Designing a minibinder against a DUF4183 domain-containing protein

The target is a DUF4183 domain-containing protein, with this sequence: MAYVKDYDLYIRQKVGPSLPGTGLGNVTLEILGGADGINKIFQLSAPANFLQLYKNGLFMTPGPDYDYVFDGSTITFNEPPGAGAVITALCWRV

The starting binder is: SYLEVLFNAKRTARRHILAMKFMAELANEMGFAIEPEQLPDGNLILRAAPASPAAERYVDEFRRRFVAFVHENGIPYKQLSEDDD

Co-folded model of the target and the binder:
């Protein structure tokens, strides 16, 4: 029996329009301090257009019913990260 | 046309970050724009598309170079056809 394998990336070429004339400008990695088991609120060093957030290397899912919310500058976890958790933000900025 | 890459939330961040940084560098080199989309299931999609009509003929080359990087760095990947949805 063949099993479907999980892959890190799934890559597809699709038909679609050109995007606007802005490329992805700045992609940076930022480690956020302040995880103490009580604090839910973390700030980026500068506003970002988009963010992917990781806790201890695991993807965090945005949304009020999931892991955190993000407003362009401030990250608010729905549950405070445990003391010593490593919070990593991969940020896109124009 | 454009390239769509889904990043599997069940996998580690290190490989994703490496691939995302290369995609951004390649997009700047080739005149492509990247549009991210966060899915409710935690997966992330990056769409890389020509940013102008002049870049439209290079989508196949962009895909080949991105796939080559992913392959050379040992990042497990699957190429899907357009009609796999």
């Amino acid at each position: 029996m063949a099993y479907v394998k999980d892959y890190d990336l799934y890559i597809r070429q699709k038909v679609g329009p050109s995007l606007p004339g802005t490329g992805l400008g700045n992609v940076t990695l930022e480690i956020l301090g302040g995880a103490d088991g009580i604090n839910k609120i973390f700030q980026l060093s500068a506003p970002a257009n988009f963010l992917q957030l990781y806790k201890n290397g695991l993807f965090m899912t945005p949304g009020p019913d999931y892991d955190y919310v993000f407003d362009g500058s401030t990250i608010t976890f729905n549950e405070p990260p445990g003391a010593g958790a490593v919070i990593t933000a991969l940020c896109w900025r124009v | 046309s454009y390239l769509e890459v889904l990043f599997n939330a069940k996998r580690t961040a290190r490989r994703h970050i490496l691939a995302m940084k290369f995609m951004a560098e390649l997009a700047n080199e080739m005149g492509f724009a990247i549009e991210p989309e966060q899915l409710p299931d935690g997966n992330l999609i990056l769409r890389a598309a020509p940013a102008s009509p002049a870049a439209e003929r290079y989508v196949d080359e962009f895909r080949r170079r991105f796939v080559a990087f992913v392959h050379e760095n040992g990042i497990p990947y699957k190429q899907l056809s357009e009609d796999d949805d």

Every structure and every effect on binding described here comes from computation, not experiment.

Is the mutant with N8P, A24Y and K78R predicted to bind the target more strongly than the starting design? No, it appears to bind more weakly. In the starting binder, Asn8 hydrogen-bonds to target Tyr7 and Asp8, Ala24 touches target Val27, and Lys78 pairs its backbone with target Leu9 and Ile11. The mutant cannot be placed reliably on the target, so the cause is unclear. The start remains the running best.

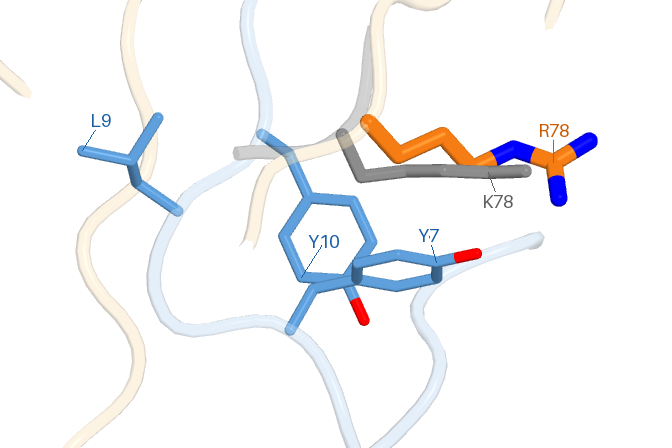
K78R near target Tyr7, Leu9 and Tyr10, with the old side chain gray, the new one orange and target residues blue. In every panel, a dashed line is a polar contact in that particular model; the description keeps to bonds found in a majority of the models.

Suppose A24Y, Q38P and L44V were present. Would the binder be predicted to become poorer? No, about as good as before. On the binder's first helix, Tyr24 meets target Val27, as alanine does. On its strands, Pro38 keeps target Phe50 but loses Pro62, while Val44 adds target Trp92. These exchanges may cancel, and none is kept.

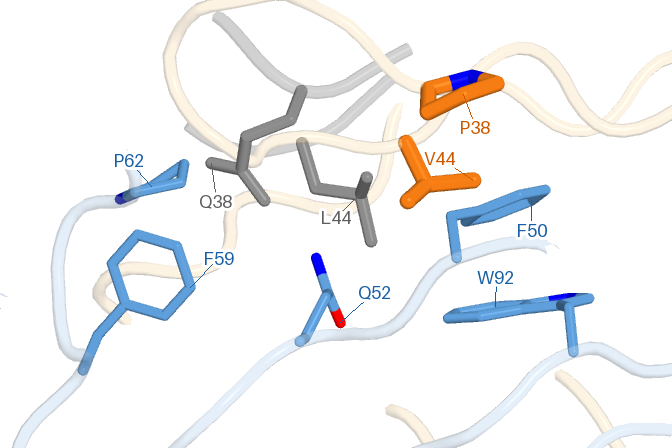
L44V and Q38P near target Phe50, Gln52, Pro62 and Trp92.

Would ordering A19M, Q38M and G42S give me a better binder, going by the prediction? No, an equivalent one. Binder Met19 reaches target Leu9, which alanine only grazes. Binder Met38 and Ser42 both meet target Phe59, and the serine hydrogen-bonds to target Thr61. The added contacts bring no clear benefit, so the start stays.

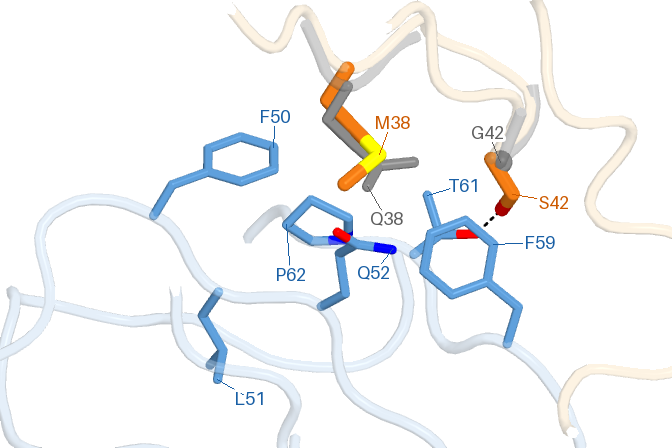
Q38M and G42S near target Phe50, Phe59, Thr61 and Pro62.

I'm curious: do S1G, R63E and E82P leave the target bound more firmly in the model than the running best does? No, just as firmly. The binder's first residue trades a hydrogen bond to target Gln13 for a backbone bond to Gly16. Binder Glu63 still bonds to target Gln13 despite the reversed charge, and Pro82 lets go of target Lys14. Nothing is carried forward.

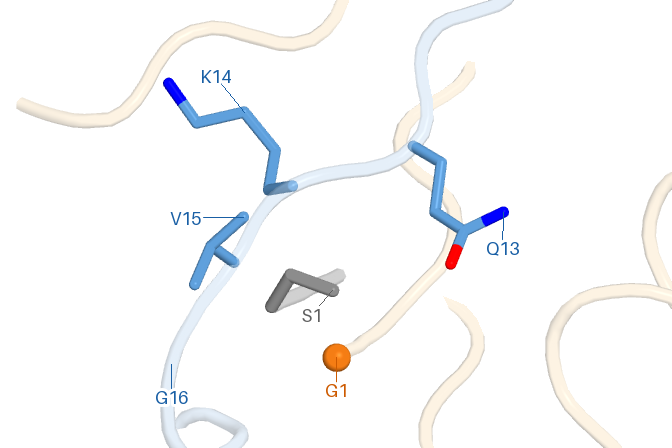
S1G beside target Gln13 through Gly16.

Do Y2K, M20Y and V70I reduce the binder's predicted affinity? Yes, it seems to decrease, and they are dropped. Binder Lys2 keeps its backbone pairing with target Lys14 but brings like charges together. Binder Tyr20 gains target Gln52 and loses Trp92, which the flexible methionine reaches, while Ile70 still meets target Leu9. Repulsion or the lost tryptophan contact could be responsible.

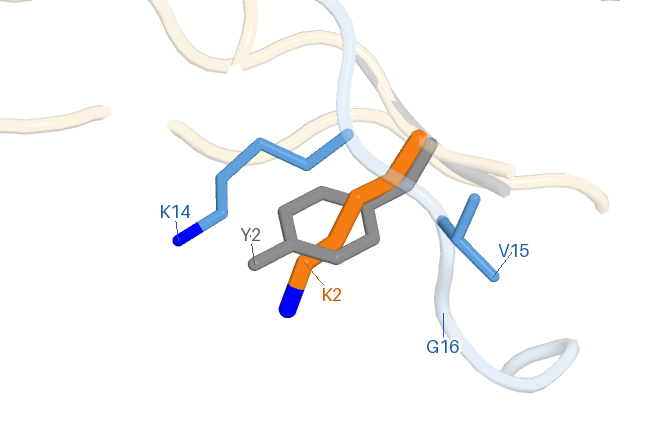
Y2K beside target Lys14, Val15 and Gly16.

Is the mutant with E4D, L6V and K78Y predicted to bind more strongly? No, it appears comparable and is set aside. These binder positions lie on strands that pair with target Leu9 through Arg12. Their backbone hydrogen bonds survive, and binder Asp4 forms a salt bridge with target Arg12. Strand pairing uses main-chain atoms, which may explain the tolerance.

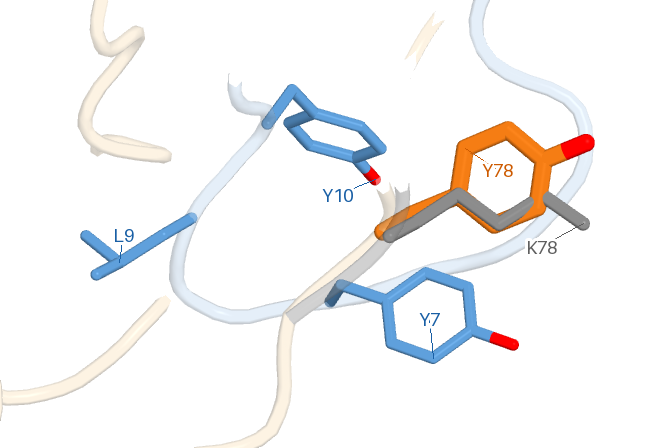
K78Y beside target Tyr7, Leu9 and Tyr10.

Suppose the binder carried N8F, R15N and V70L. Would it be expected to bind more poorly? No, about as well, and the start stands. Phe8, in a binder loop, spreads over target Tyr3 and Tyr7 through Tyr10 but loses asparagine's hydrogen bond to Tyr7. Binder Asn15 replaces a salt bridge to target Asp8 with a hydrogen bond, and Leu70 stays on target Leu9. Extra packing may offset weaker polar contacts.

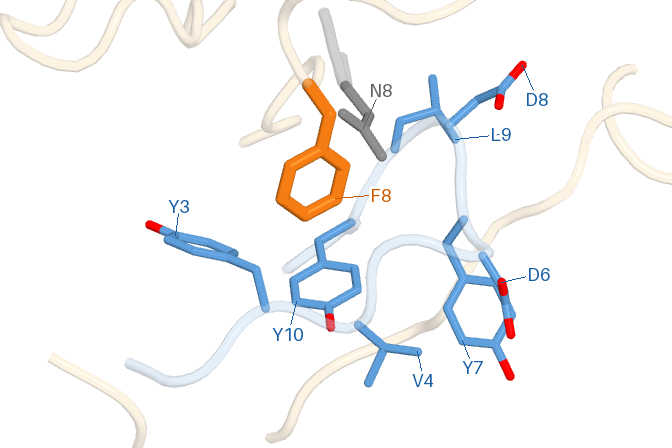
N8F near target Tyr3 and Tyr7 through Tyr10.

Would ordering A13V, I17F and D60S give me a better predicted binder? Yes, and this mutant becomes the running best. On the binder's first helix, Val13 keeps target Tyr54 and exchanges Gly57 for Leu90. Where isoleucine meets only target Leu29, binder Phe17 also covers Val27, Thr28 and Leu90. Binder Ser60 preserves the hydrogen bond to target Gln13. Fuller coverage of a hydrophobic patch is a plausible reason, though no substitution is tested alone.

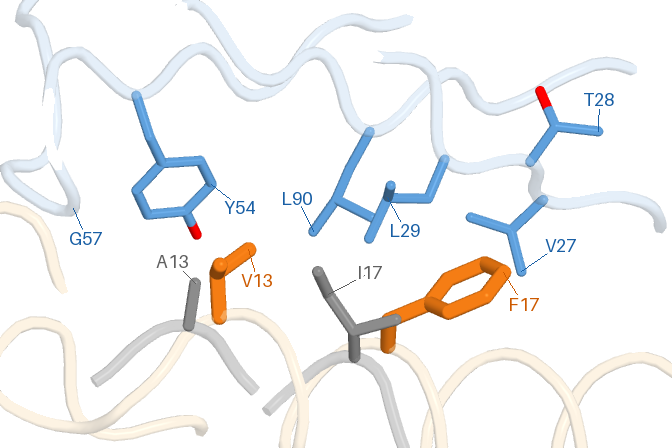
I17F and A13V near target Val27, Leu29, Tyr54 and Leu90.

I wonder, do A33D, I34V and Q79E leave the modelled target bound more firmly? No, less firmly, so they are discarded. Binder positions 33 and 79 hardly reach the target before or after. Binder Val34 keeps target Trp92 but loses the backbone hydrogen bond to target Leu24, and binder Val13 slips off target Leu90. Those losses may matter.

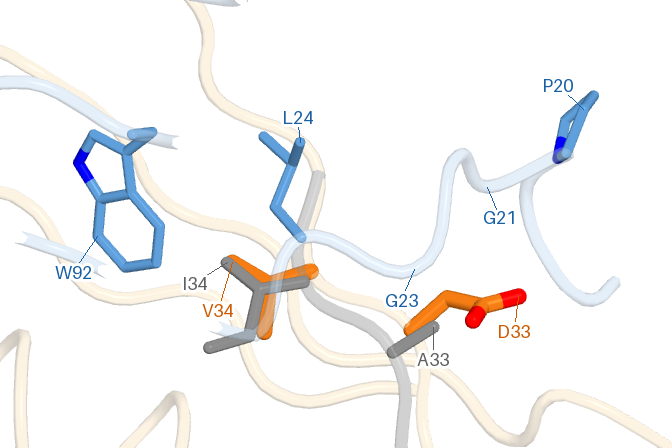
I34V and A33D near target Gly21, Gly23, Leu24 and Trp92.

Do A24Y, N28Q and L44V reduce predicted affinity? No, it seems to increase, and they are all carried forward. Where alanine makes only glancing contact, binder Tyr24 lies across target Leu24 through Val27 and Trp92. Binder Gln28 rests on target Leu24 in place of a hydrogen bond to Gly25, and Val44 exchanges target Phe50 for Trp92. A24Y and L44V were part of an earlier neutral mutant, so their value may depend on neighbors such as binder Phe17 or Gln28.

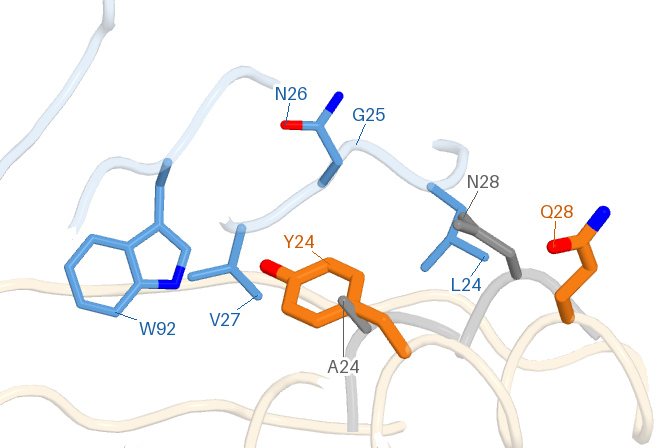
A24Y and N28Q near target Leu24 through Val27 and Trp92.

Is the mutant with N8P, A33D and Q38P predicted to bind more strongly? Yes, it appears to, and it becomes the running best. Binder Pro8 gives up asparagine's hydrogen bonds and rests on target Asp8 and Tyr10, while Asp33 settles against target Gly23. Binder Pro38 trades a hydrogen bond to target Leu51 for contact with Phe50, Gln52 and Trp92. Proline's rigid, nonpolar ring may suit these aromatic surfaces. Each substitution has already appeared without a gain, so context seems important.

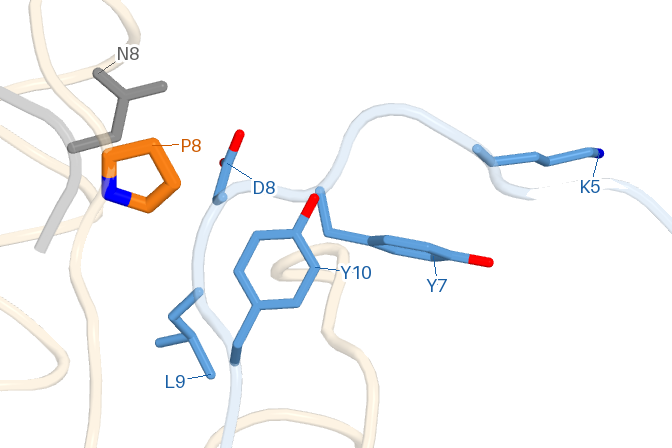
N8P beside target Tyr7 through Tyr10.

Suppose T12S, Y24A and P38Q were present. Would the predicted binder be poorer? Yes, and the running best stays. Binder Ser12 only brushes target Asp8. Binder Ala24 keeps target Trp92 but abandons Leu24 through Val27, and Gln38 retains only target Phe50. Undoing these earlier substitutions removes packing around the target's tryptophan, a likely cause.

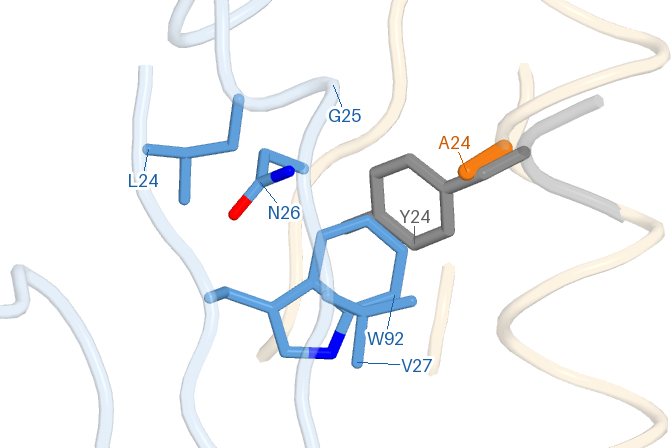
Y24A near target Leu24 through Val27 and Trp92.

Would ordering L3N, V13W and Y24S give me a better binder, as modelled? No, a far worse one, which is not kept. Binder Asn3 loses leucine's hold on target Ile11, and Ser24 replaces tyrosine's broad contact with a hydrogen bond to target Gly25. Bulky binder Trp13 reaches target Leu29 and Thr88 but leaves Leu90, and the binder shifts on the target. Lost hydrophobic contact and crowding may both contribute.

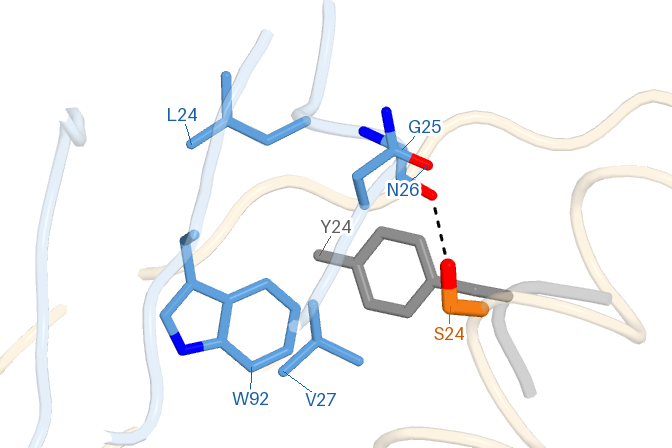
Y24S near target Leu24 through Val27 and Trp92.

I would appreciate your insight: do Y2E, D33Y and K78F leave the target bound more firmly in the prediction? No, far less firmly, and they are dropped. In the running best, binder Tyr2 and Lys78 flank the target strand running from Leu9 to Lys14, and Asp33 touches target Gly23. No dependable binding arrangement emerges for the mutant, so contacts cannot explain the decline.

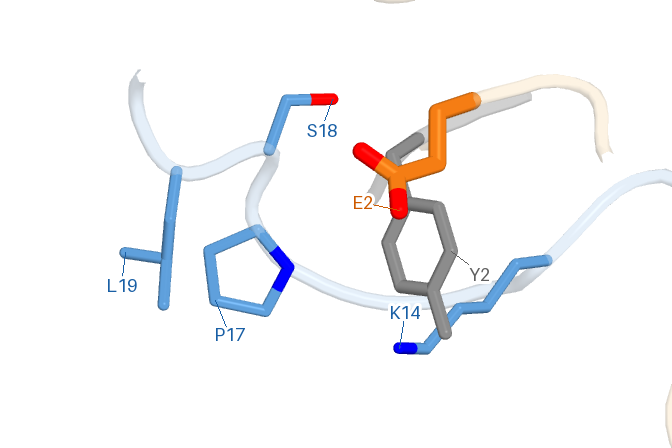
Y2E near target Lys14, Pro17, Ser18 and Leu19.

Do L6R, P8N, F17I and V44L reduce predicted affinity? Yes, it seems to fall sharply, and the running best holds. Binder Arg6 still pairs with target Tyr10, and Leu44 still meets target Trp92. Binder Asn8 regains its hydrogen bonds but leaves target Tyr10, while Ile17 loses target Val27 and Thr28. The pattern suggests that the restored bonds do not make up for lost packing, though arginine's charge may also contribute.

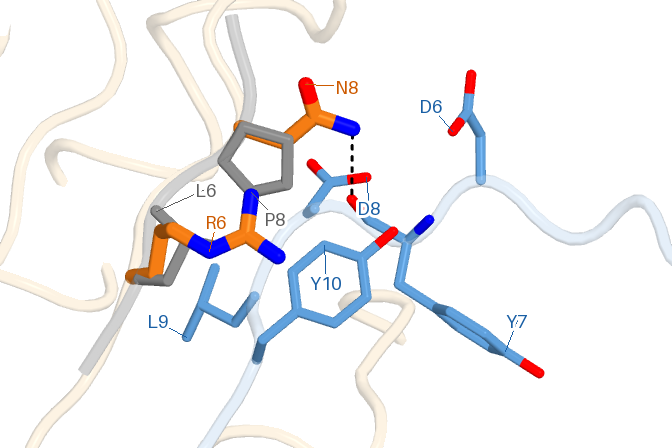
P8N and L6R beside target Asp6 through Tyr10.

Is the mutant with R15Q, V67A, Q79F and E82F predicted to bind more strongly? Yes, it appears to, and it becomes the running best. Binder Gln15 gives up the salt bridge to target Asp8, but binder Lys10 forms one instead. Binder Ala67 withdraws from target Ile11 as Phe79 moves onto it. Near the binder's tail, Phe82 covers target Gln13, Lys14 and Val15, where glutamate meets only Val15. The new rings may help by shielding more of this stretch from water.

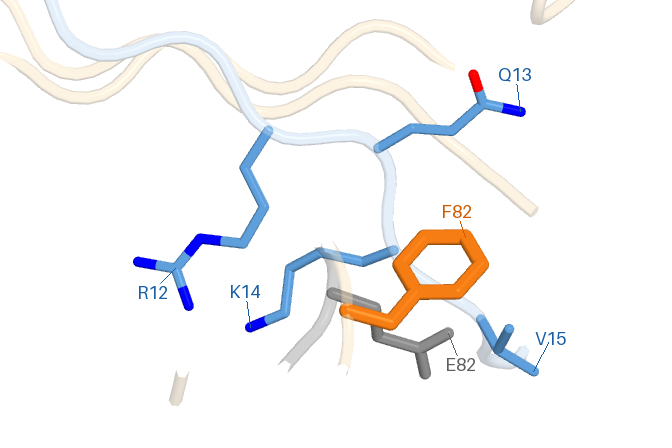
E82F beside target Arg12 through Val15.

Suppose L6F, K21R and L39F were added. Would the binder be expected to become poorer? No, about as good as before, so they are left out. Binder Phe6 keeps its pairing with target Tyr10, Arg21 stays at the margin of target Val27, and Phe39 keeps a backbone hydrogen bond to target Gln52. The larger side chains find no new partners.

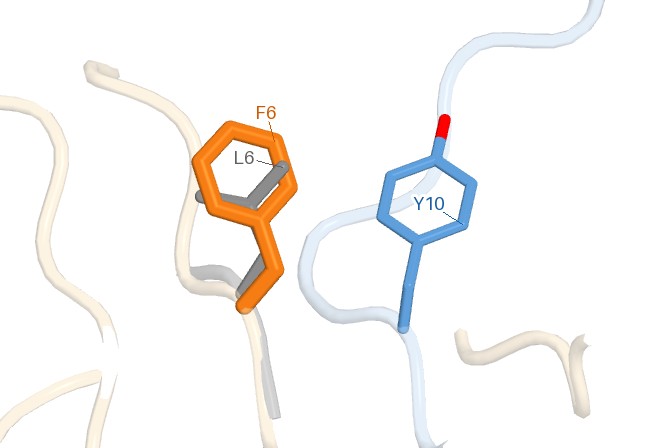
L6F beside target Tyr10.

Would ordering D33E, L46F and F82Y give me a better predicted binder? No, a far worse one, and the running best stays. Binder Glu33 reaches further along the target loop to Pro20 and Gly21, and Phe46 gains target Trp92. However, binder Tyr82 loses phenylalanine's contact with target Gln13 through Val15, and the salt bridge between binder Lys10 and target Asp8 disappears. These losses may outweigh the gains.

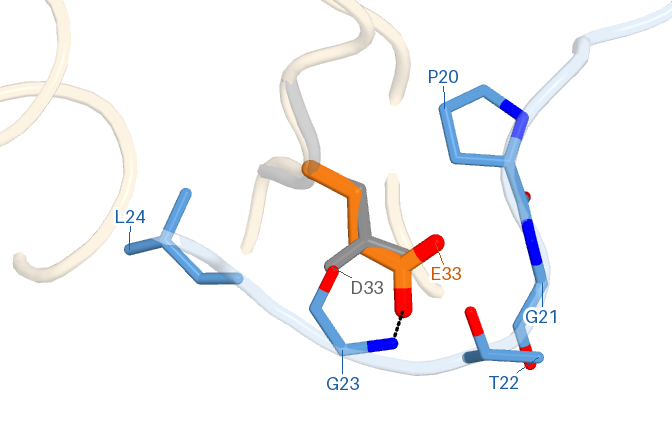
D33E beside target Pro20 through Leu24.

I'm curious whether Y2N, K10R and V13I leave the modelled target bound more firmly. No, far less firmly, and they are not kept. Beforehand, binder Tyr2 lies on target Lys14, Lys10 bridges to target Asp8, and Val13 sits among target Leu29, Tyr54 and Leu90. The mutant's position on the target is too uncertain to show which change matters.

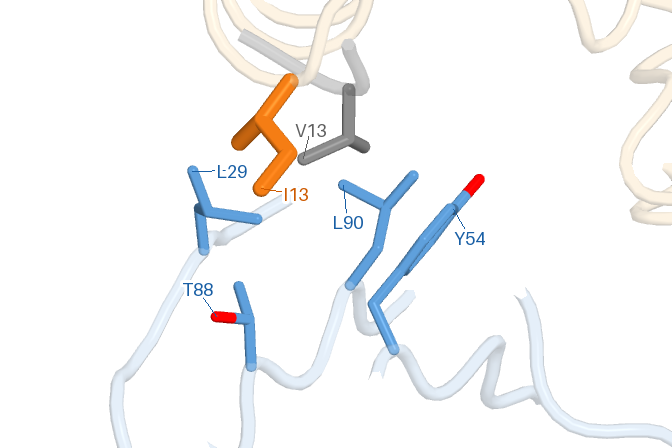
V13I, laid onto the earlier design's pose, near target Leu29, Tyr54, Thr88 and Leu90.

The best design overall carries A13V, I17F, D60S, A24Y, N28Q, L44V, N8P, A33D, Q38P, R15Q, V67A, Q79F and E82F. It has a confidently modelled interface and is predicted to bind far better than the start.

Its sequence is: SYLEVLFPAKRTVRQHFLAMKFMYELAQEMGFDIEPEPLPDGNVILRAAPASPAAERYVSEFRRRFAAFVHENGIPYKFLSFDDD

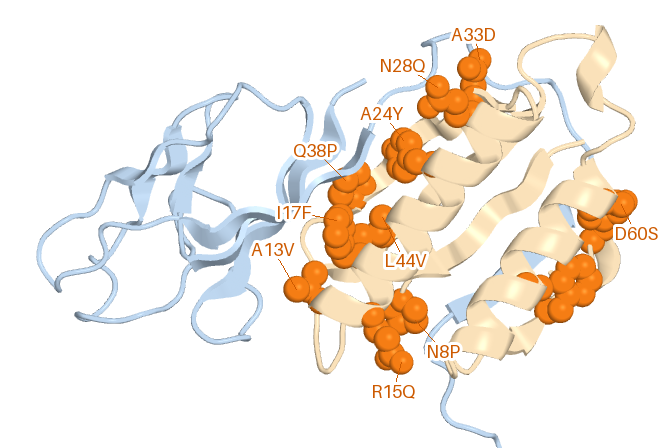
The final complex, with the target pale blue, the binder pale orange and side chains that differ from the start as orange spheres.

For this target, the predictions favor backbone pairing along target Asp8 through Lys14, supplied by binder residues 2 to 6 and 76 to 80. Hydrophobic binder side chains at 3, 5, 7, 66, 70, 77 and 79 cover target Leu9 and Ile11, with Phe82 extending the cover to Val15. Binder Glu4 and Lys10 offer opposite charges to target Arg12 and Asp8, and Pro8 rests on target Tyr10.

They also favor close packing over target Val27, Leu29, Leu90 and Trp92. That means a compact valine at binder position 13, aromatic rings at 17 and 24, and methionine at 20, with Pro38 and Val44 beside the target's tryptophan.

The predictions disfavor mutants that replace binder Tyr2 with a polar or charged residue, enlarge Val13, shrink Phe17 or Tyr24, or put tyrosine in place of Phe82. Since every substitution comes in a group, these are inferences about combinations. Extra contacts do not always bring a predicted gain, and a substitution that shows no benefit in one design can belong to an improvement in another.